The starting design is a 93-residue minibinder that rests four strands and a helix against a largely helical face of its target, a NIF system FeS cluster assembly NifU C-terminal domain-containing protein. All structures and changes in binding described here come from computation, not from laboratory measurement.

Target sequence: MREKVIQVLEQVRPFLQRDGGDVEFVDVDENGVVKVKLRGACGSCPGALYTLKNGIERTLKQHVPEVKEVVRVE

Starting design: DKLMRKIMRLYRKEKRKVKNVSRKEAYSFLKRIGRKVKKFDSSLKIKAERGEDPNEVFLPIYSKDSYWLLNIIFDGDRPFFFLLMVEKDHKNQ

Predicted starting complex, target first:
């Protein structure tokens, strides 16, 4: 599970980076809760970043069914 | 590869328009993009969706080799447009 999560997040990063954002893997627990750091250059970082986790979560669940949720840290 | 180039080109073109897209228009905007993407490959599965969060709409695109997600996110009235992609596992190729 951990290795697959990292692989998915690494594929996502270039697409986010082209649009002024980024995602960093922090950890995943045995329950499938994935912790990430989200970065954005967009002017309204808090709102957009909180909502962007939902797109990342949807993408992760598509490829790693064991993922339960993605939570933003920091 | 050919599909990736077409989707990326369309994404960049539509991204220039997104700043003028209201919350009311966002779903229809993604539906129109979905119809254009479907013309690239009729085998694609595409359906515009609203999220649980009222500030977001999605356009998931399922191909044989990859998953694509176009995503409009609102912060107030300000739209942000993102594209994500993940390729399927290569072990069976």
């Amino acid at each position: 599970m951990r290795e697959k999560v990292i692989q998915v997040l690494e594929q996502v990063r270039p697409f986010l980076q082209r649009d002024g954002g980024d995602v960093e893997f922090v950890d995943v627990d045995e329950n499938g809760v994935v912790k990430v750091k989200l970065r954005g250059a967009c002017g309204s970082c808090p709102g957009a970043l909180y909502t962007l986790k939902n797109g990342i979560e949807r993408t992760l669940k598509q490829h790693v069914p064991e993922v339960k949720e993605v939570v933003r840290v920091e | 590869d050919k599909l990736m180039r077409k989707i990326m080109r369309l994404y960049r073109k539509e991204k220039r328009k997104v700043k003028n897209v209201s919350r009311k228009e966002a779903y229809s905007f993604l539906k129109r993009i979905g119809r254009k993407v479907k013309k690239f490959d009729s085998s694609l599965k595409i359906k515009a969706e609203r999220g649980e969060d009222p500030n977001e709409v999605f356009l998931p695109i399922y191909s044989k080799d990859s998953y694509w997600l176009l995503n409009i996110i609102f912060d107030g009235d300000r739209p942000f447009f993102f594209l994500l992609m993940v390729e399927k596992d290569h072990k069976n190729q």

From the binder's first helix, Tyr11 and Lys15 reach the target's Asp19. Binder strands 1 and 2 face the target's Asn54 and Arg58, and strand 3 follows the same helical stretch from Thr51 to His63. Strand 4 lays hydrophobic side chains against target residues including Phe15, Leu16, Leu52 and Ile56. Each variant is made from, and compared with, the working design, meaning the best one so far.

What happens when the binder takes two swaps on strand 4, leucine 83 to valine and glutamate 87 to lysine?

The calculation rates the variant about the same, so the working design stays. Val83 only grazes the target's Phe15, which leucine rested against, and the binder's Met8 leaves the target's Arg18. Lys87 keeps the hydrogen bond to the target's Gln11, plausibly because that bond uses the binder's backbone.

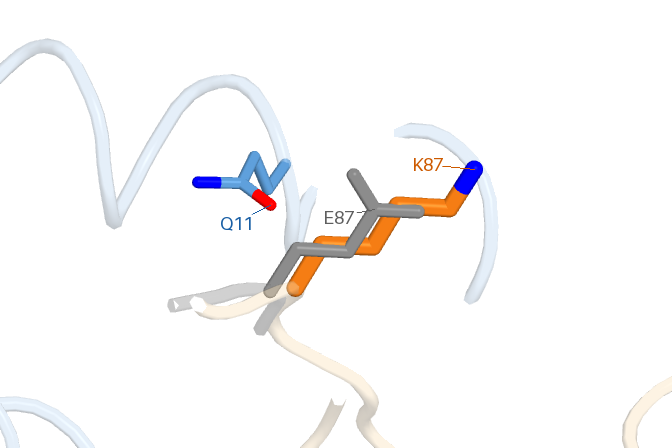
Glutamate 87 to lysine beside the target's Gln11, with the old side chain gray, the new one orange and target residues blue. These views use one predicted model apiece and draw its polar contacts as dashes; the text goes by what most predictions agree on, which may be fewer bonds.

How does the design respond to swapping leucine 69 to glutamine, on strand 3?

This is strongly disfavored by the calculation. Leu69 lies over the target's Gly55 and Arg58, and with glutamine the binder cannot be placed reliably. Glycine leaves a shallow hollow on a helix, which probably suits a hydrophobic side chain better than an amide needing hydrogen-bond partners.

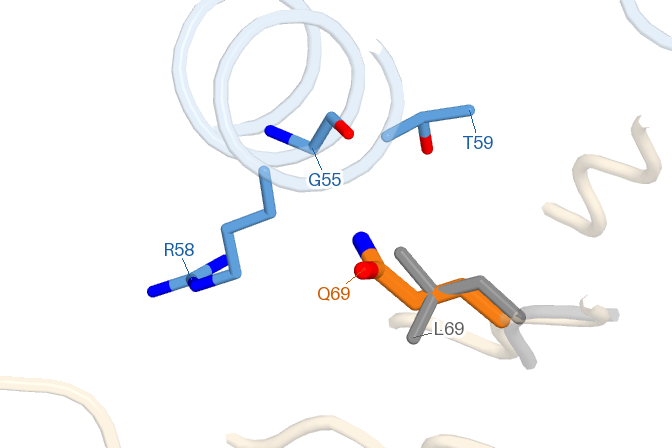
Leucine 69 to glutamine, with the target's Gly55, Arg58 and Thr59.

What about glutamate 87 to methionine?

The calculation strongly disfavors it. Glu87 makes a backbone hydrogen bond to the target's Gln11, whereas the variant yields no trustworthy complex. Methionine has the same backbone, so that contact does not explain the result, though the position may prefer a polar side chain.

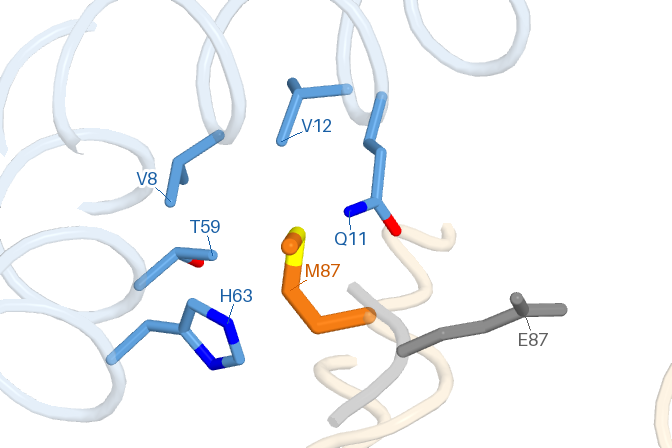
Glutamate 87 to methionine, with the target's Val8, Gln11, Val12, Thr59 and His63.

What follows from pairing isoleucine 73 to arginine, on strand 3, with lysine 91 to leucine, in a loop?

The pair is favored, and both swaps enter the working design. Arg73 keeps isoleucine's contact with the target's Thr51 and extends to Tyr50. Leu91 settles against the target's Val8 and His63, where lysine had no steady partner. Wider coverage probably helps, but neither swap can be credited alone.

Elsewhere, binder Tyr62 gains a hydrogen bond to target Gln62, binder Asn71 gains one to the backbone of target Thr51, and binder Phe80 meets target Cys45. The binder's Met8 and Val86 lose touch with the target's Arg18 and Thr59, respectively.

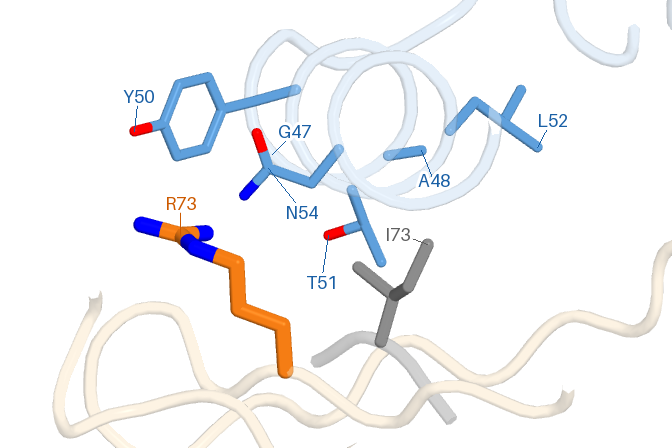
Isoleucine 73 to arginine, among target residues including Tyr50 and Thr51.

How does phenylalanine 80 to isoleucine, on strand 4, compare?

It is disfavored. The ring spans the target's Cys45, Gly47, Ala48 and Thr51, and isoleucine falls short of Cys45, suggesting that reach matters. Binder Tyr62 also loses its hydrogen bond, and new contacts elsewhere with the target's Phe15, Arg18 and Gly55 do not compensate.

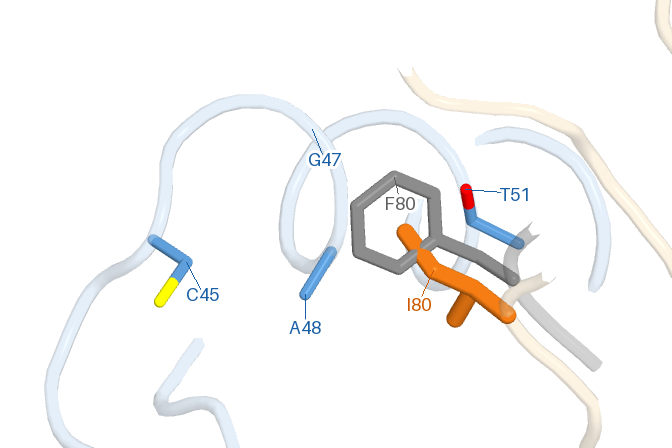
Phenylalanine 80 to isoleucine, with the target's Cys45, Gly47, Ala48 and Thr51.

What is the effect of glutamate 56 to arginine, on strand 2?

The calculation disfavors this by a wide margin. Glu56 lies against the target's Asn54 and hydrogen-bonds to it, while the variant has no dependable placement. Arginine is longer and donates hydrogen bonds where glutamate accepts them, so it probably cannot reproduce that pairing.

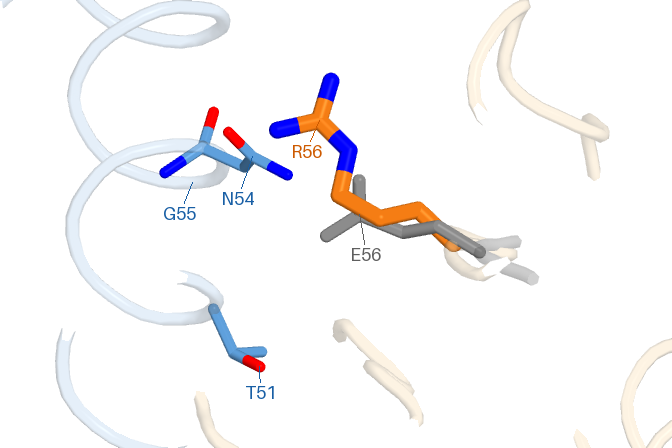
Glutamate 56 to arginine, laid onto the earlier design's pose, with the target's Thr51, Asn54 and Gly55.

Where does phenylalanine 80 to valine leave the design?

Valine is disfavored. It retains the target's Ala48 and Thr51 but gives up Cys45 and Gly47, although the binder's Phe82 and Leu83 pick up the target's Gly55 and Phe15. Both smaller residues tried here miss Cys45, which supports the inference that the ring's reach is useful.

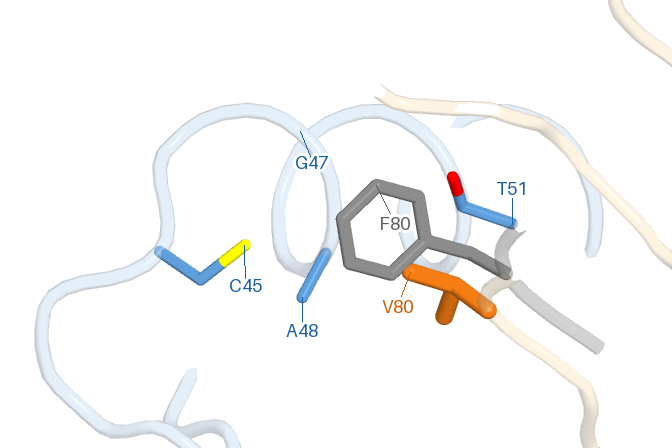
Phenylalanine 80 to valine, with the target's Cys45, Gly47, Ala48 and Thr51.

What does the calculation make of tyrosine 67 to threonine, on strand 3?

It strongly disfavors the swap. Tyr67 covers the target's Thr59, Gln62 and His63, whereas threonine reaches only His63. A new hydrogen bond there, and contact between binder Val86 and target Val8, apparently cannot replace the broad aromatic surface.

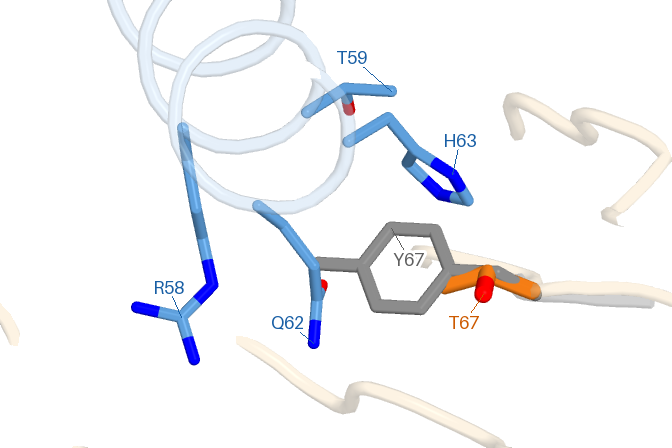
Tyrosine 67 to threonine, with the target's Arg58, Thr59, Gln62 and His63.

How does glutamate 56 to asparagine fare?

This variant is heavily disfavored. Asn56 hardly reaches the target's Asn54, and the hydrogen bond disappears, as does the one from binder Asn71 to target Thr51, though binder Leu83 gains target Phe15. Taken with the arginine result, this suggests that glutamate's length and carboxylate suit the site, and that polarity alone is insufficient.

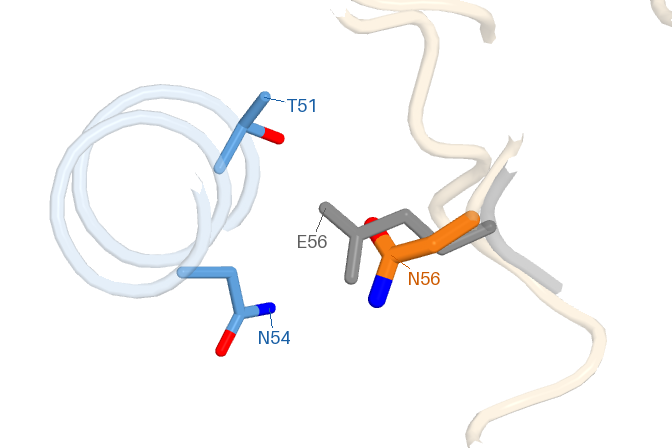
Glutamate 56 to asparagine, with the target's Thr51 and Asn54.

And what comes of glutamate 87 to asparagine?

The calculation favors it, so Asn87 joins the working design. The backbone hydrogen bond to the target's Gln11 persists, while binder Tyr62 loses its bond to target Gln62, so the contacts do not explain the gain. A preference for polar residues does fit the results for glutamate, lysine, methionine and asparagine here.

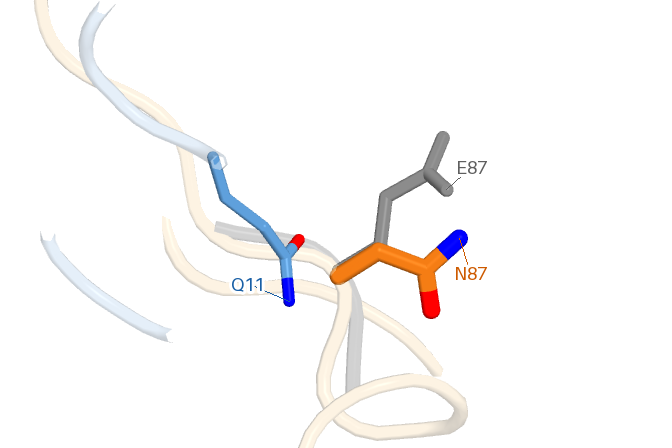
Glutamate 87 to asparagine, beside the target's Gln11.

What happens with lysine 15 to alanine, in the binder's first helix?

The swap is strongly disfavored. Lys15 forms a salt bridge with the target's Asp19, and with alanine the binder's position becomes uncertain. A methyl group has neither the charge nor the reach for this pairing, which likely helps anchor the helix.

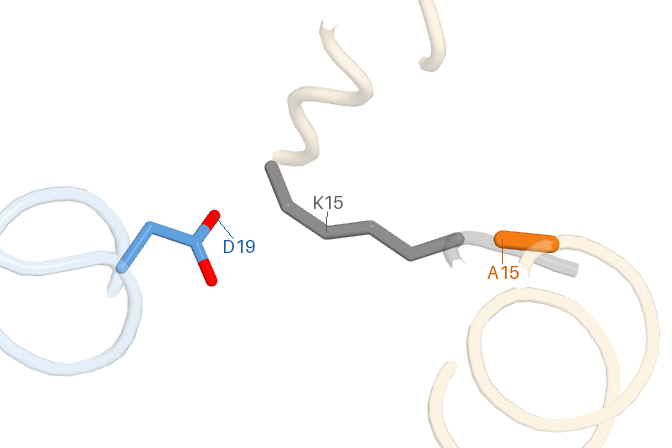
Lysine 15 to alanine, beside the target's Asp19.

How do glutamate 49 to leucine, on strand 1, and leucine 69 to isoleucine perform together?

The calculation heavily disfavors the combination. In the working design, Glu49 forms a salt bridge with the target's Arg58, and Leu69 fits against that arginine and Gly55. The variant gives no reliable arrangement. The lost charge, isoleucine's branching near the backbone, or both could be responsible.

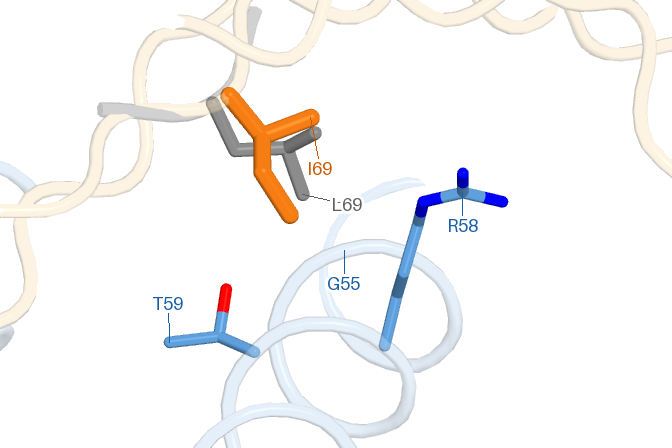
Leucine 69 to isoleucine, laid onto the earlier design's pose, with the target's Gly55, Arg58 and Thr59.

What about histidine 90 to lysine, in the loop after strand 4?

It is disfavored by the calculation. Either residue merely brushes the target's Gln7 and Gln11, and binder Leu83 gains contact with target Phe15. These contacts offer no clear reason for the decline.

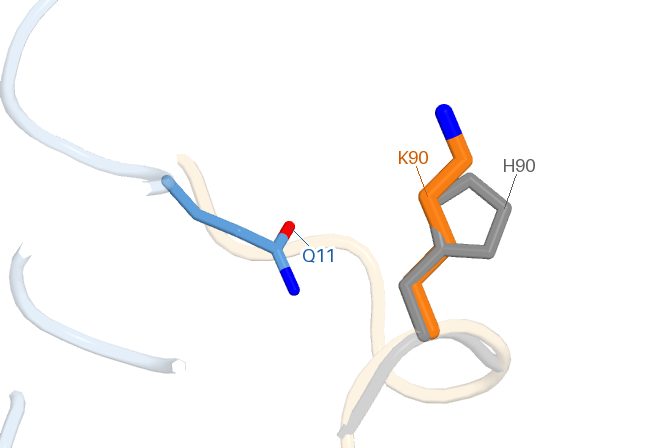
Histidine 90 to lysine, beside the target's Gln11.

What results from combining leucine 70 to methionine, on strand 3, with phenylalanine 82 to isoleucine, on strand 4?

The calculation shows no real preference, and neither swap is kept. Position 70 has no lasting target contact before or after. Ile82 holds the target's Thr51 and Leu52 but loses Ala48, while binder Leu83 gains target Phe15. A smaller hydrophobic residue seems adequate at position 82, at least in this pairing.

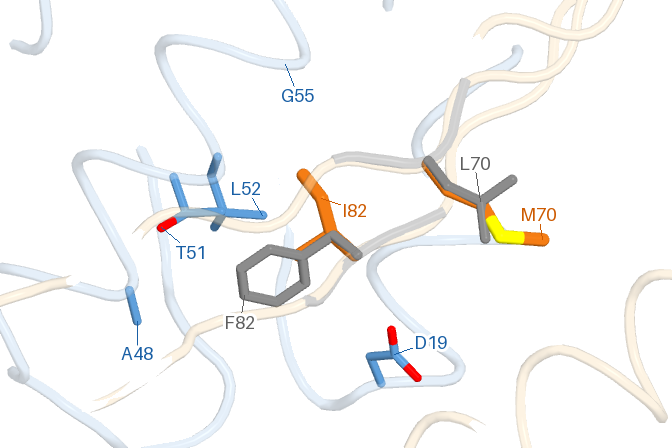
Phenylalanine 82 to isoleucine and leucine 70 to methionine, with the target's Asp19, Ala48, Thr51, Leu52 and Gly55.

How does the design respond to methionine 8 to aspartate, in the first helix, plus arginine 73 to histidine?

Together they are strongly disfavored. Asp8 trades methionine's packing against the target's Phe15 and Arg18 for a salt bridge with Arg18. His73 keeps the target's Tyr50 and Thr51 and adds a hydrogen bond to Thr51. Binder Phe80 loses that threonine, and binder Leu83 gains target Phe15. Lost hydrophobic cover may outweigh the new polar bonds, but the swaps' effects cannot be separated.

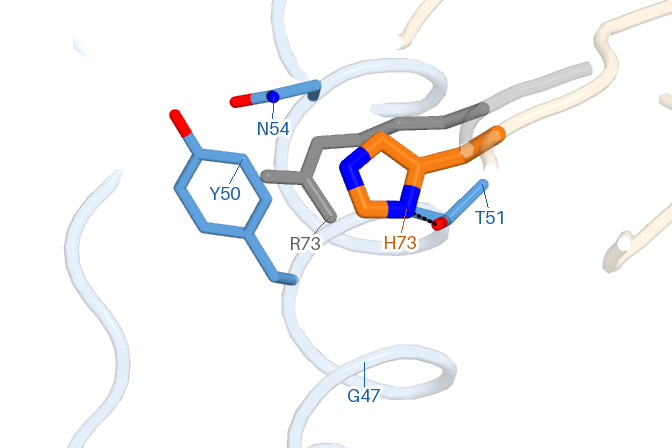
Arginine 73 to histidine, with the target's Gly47, Tyr50, Thr51 and Asn54.

What is the effect of tyrosine 62 to aspartate, on the binder's strand 2?

The calculation disfavors it sharply. The binder's tyrosine leans against the target's Gln62, which the short aspartate scarcely reaches. Losing the ring's surface is a likely cause.

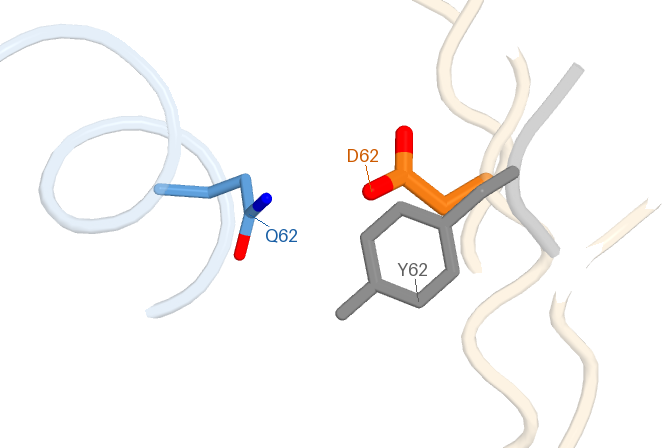
Binder tyrosine 62 to aspartate, beside the target's Gln62.

What comes of leucine 84 to valine together with valine 86 to tyrosine, both on strand 4?

The pair is heavily disfavored by the calculation. Leu84 nestles among the target's Val12, Leu16, Gly55 and Ile56, and Val86 rests against the target's His63, whereas the variant cannot be positioned with any certainty. Valine may underfill the first site, and tyrosine may crowd the second, but the result cannot be assigned to either swap.

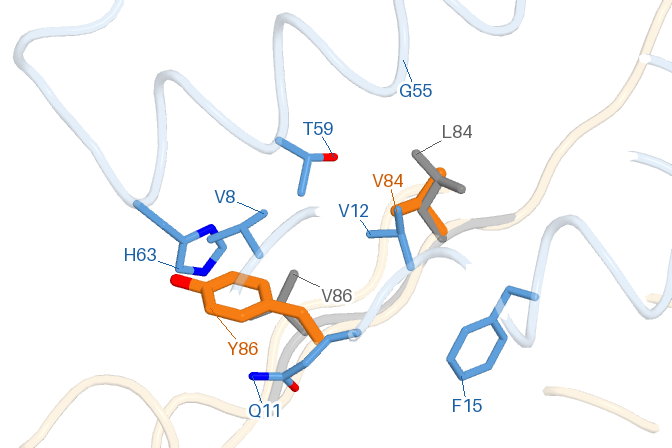
Valine 86 to tyrosine and leucine 84 to valine, laid onto the earlier design's pose, among target residues including Val12, Phe15, Gly55 and His63.

How does proline 60 to aspartate, on strand 2, fare?

The calculation favors this swap, and it is carried forward. Proline only skims the target's Arg58, whereas Asp60 forms a salt bridge with it. Binder Tyr62 regains its hydrogen bond to target Gln62, and binder Phe82 meets target Gly55. The added charge pairing probably helps, even though the binder's positive Lys47 now also sits near Arg58. Removing a proline may suit the strand as well.

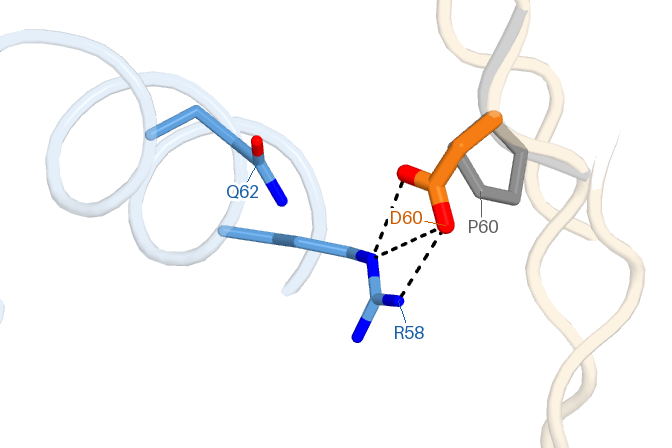
Proline 60 to aspartate, with the target's Arg58 and Gln62.

This variant is the best design overall. It carries four swaps: proline 60 to aspartate, isoleucine 73 to arginine, glutamate 87 to asparagine and lysine 91 to leucine. The calculation strongly favors it over the starting design and predicts its interface with confidence.

Final design: DKLMRKIMRLYRKEKRKVKNVSRKEAYSFLKRIGRKVKKFDSSLKIKAERGEDPNEVFLDIYSKDSYWLLNIRFDGDRPFFFLLMVNKDHLNQ

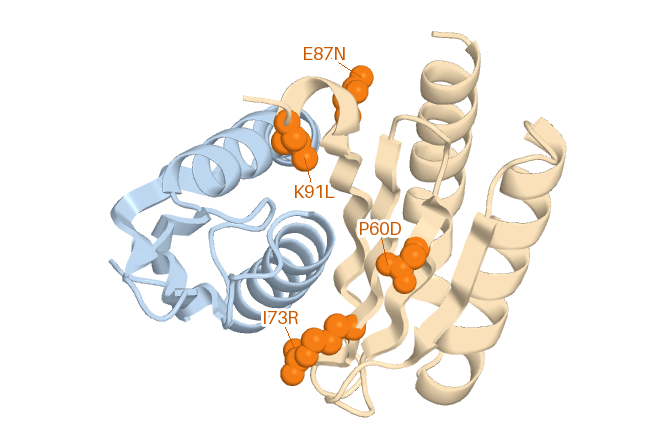
The whole final complex, with the target pale blue, the binder pale orange and the side chains that differ from the start as orange spheres.

Against this target, the predictions favor a binder that covers the helical face with sizable hydrophobic and aromatic side chains. Leu69 belongs over the target's Gly55, Tyr67 across its Thr59, Gln62 and His63, and Tyr62 beside its Gln62, while Phe80 supplies the reach to its Cys45. Leu84 fills the patch around the target's Leu16 and Ile56, and Met8 covers its Phe15, although each was changed only alongside another swap. Arg73 and Leu91, favored as a pair, extend the interface toward the target's Tyr50 at one end and its Val8 and His63 at the other.

Around that surface, the predictions favor well-matched polar partners: a positive Lys15 for the target's Asp19, acidic residues at binder positions 49 and 60 for its Arg58, and Glu56 for its Asn54. Binder position 87 does best with asparagine among the residues tried, while positions 82 and 83 appear to tolerate smaller hydrophobic side chains. The changes to avoid are shrinking the binder's rings at 62, 67 or 80, removing its salt bridges, and placing glutamine at 69, arginine or asparagine at 56, methionine at 87 or lysine at 90. A new hydrogen bond or salt bridge is not enough to improve predicted binding when broad packing is given up to make it.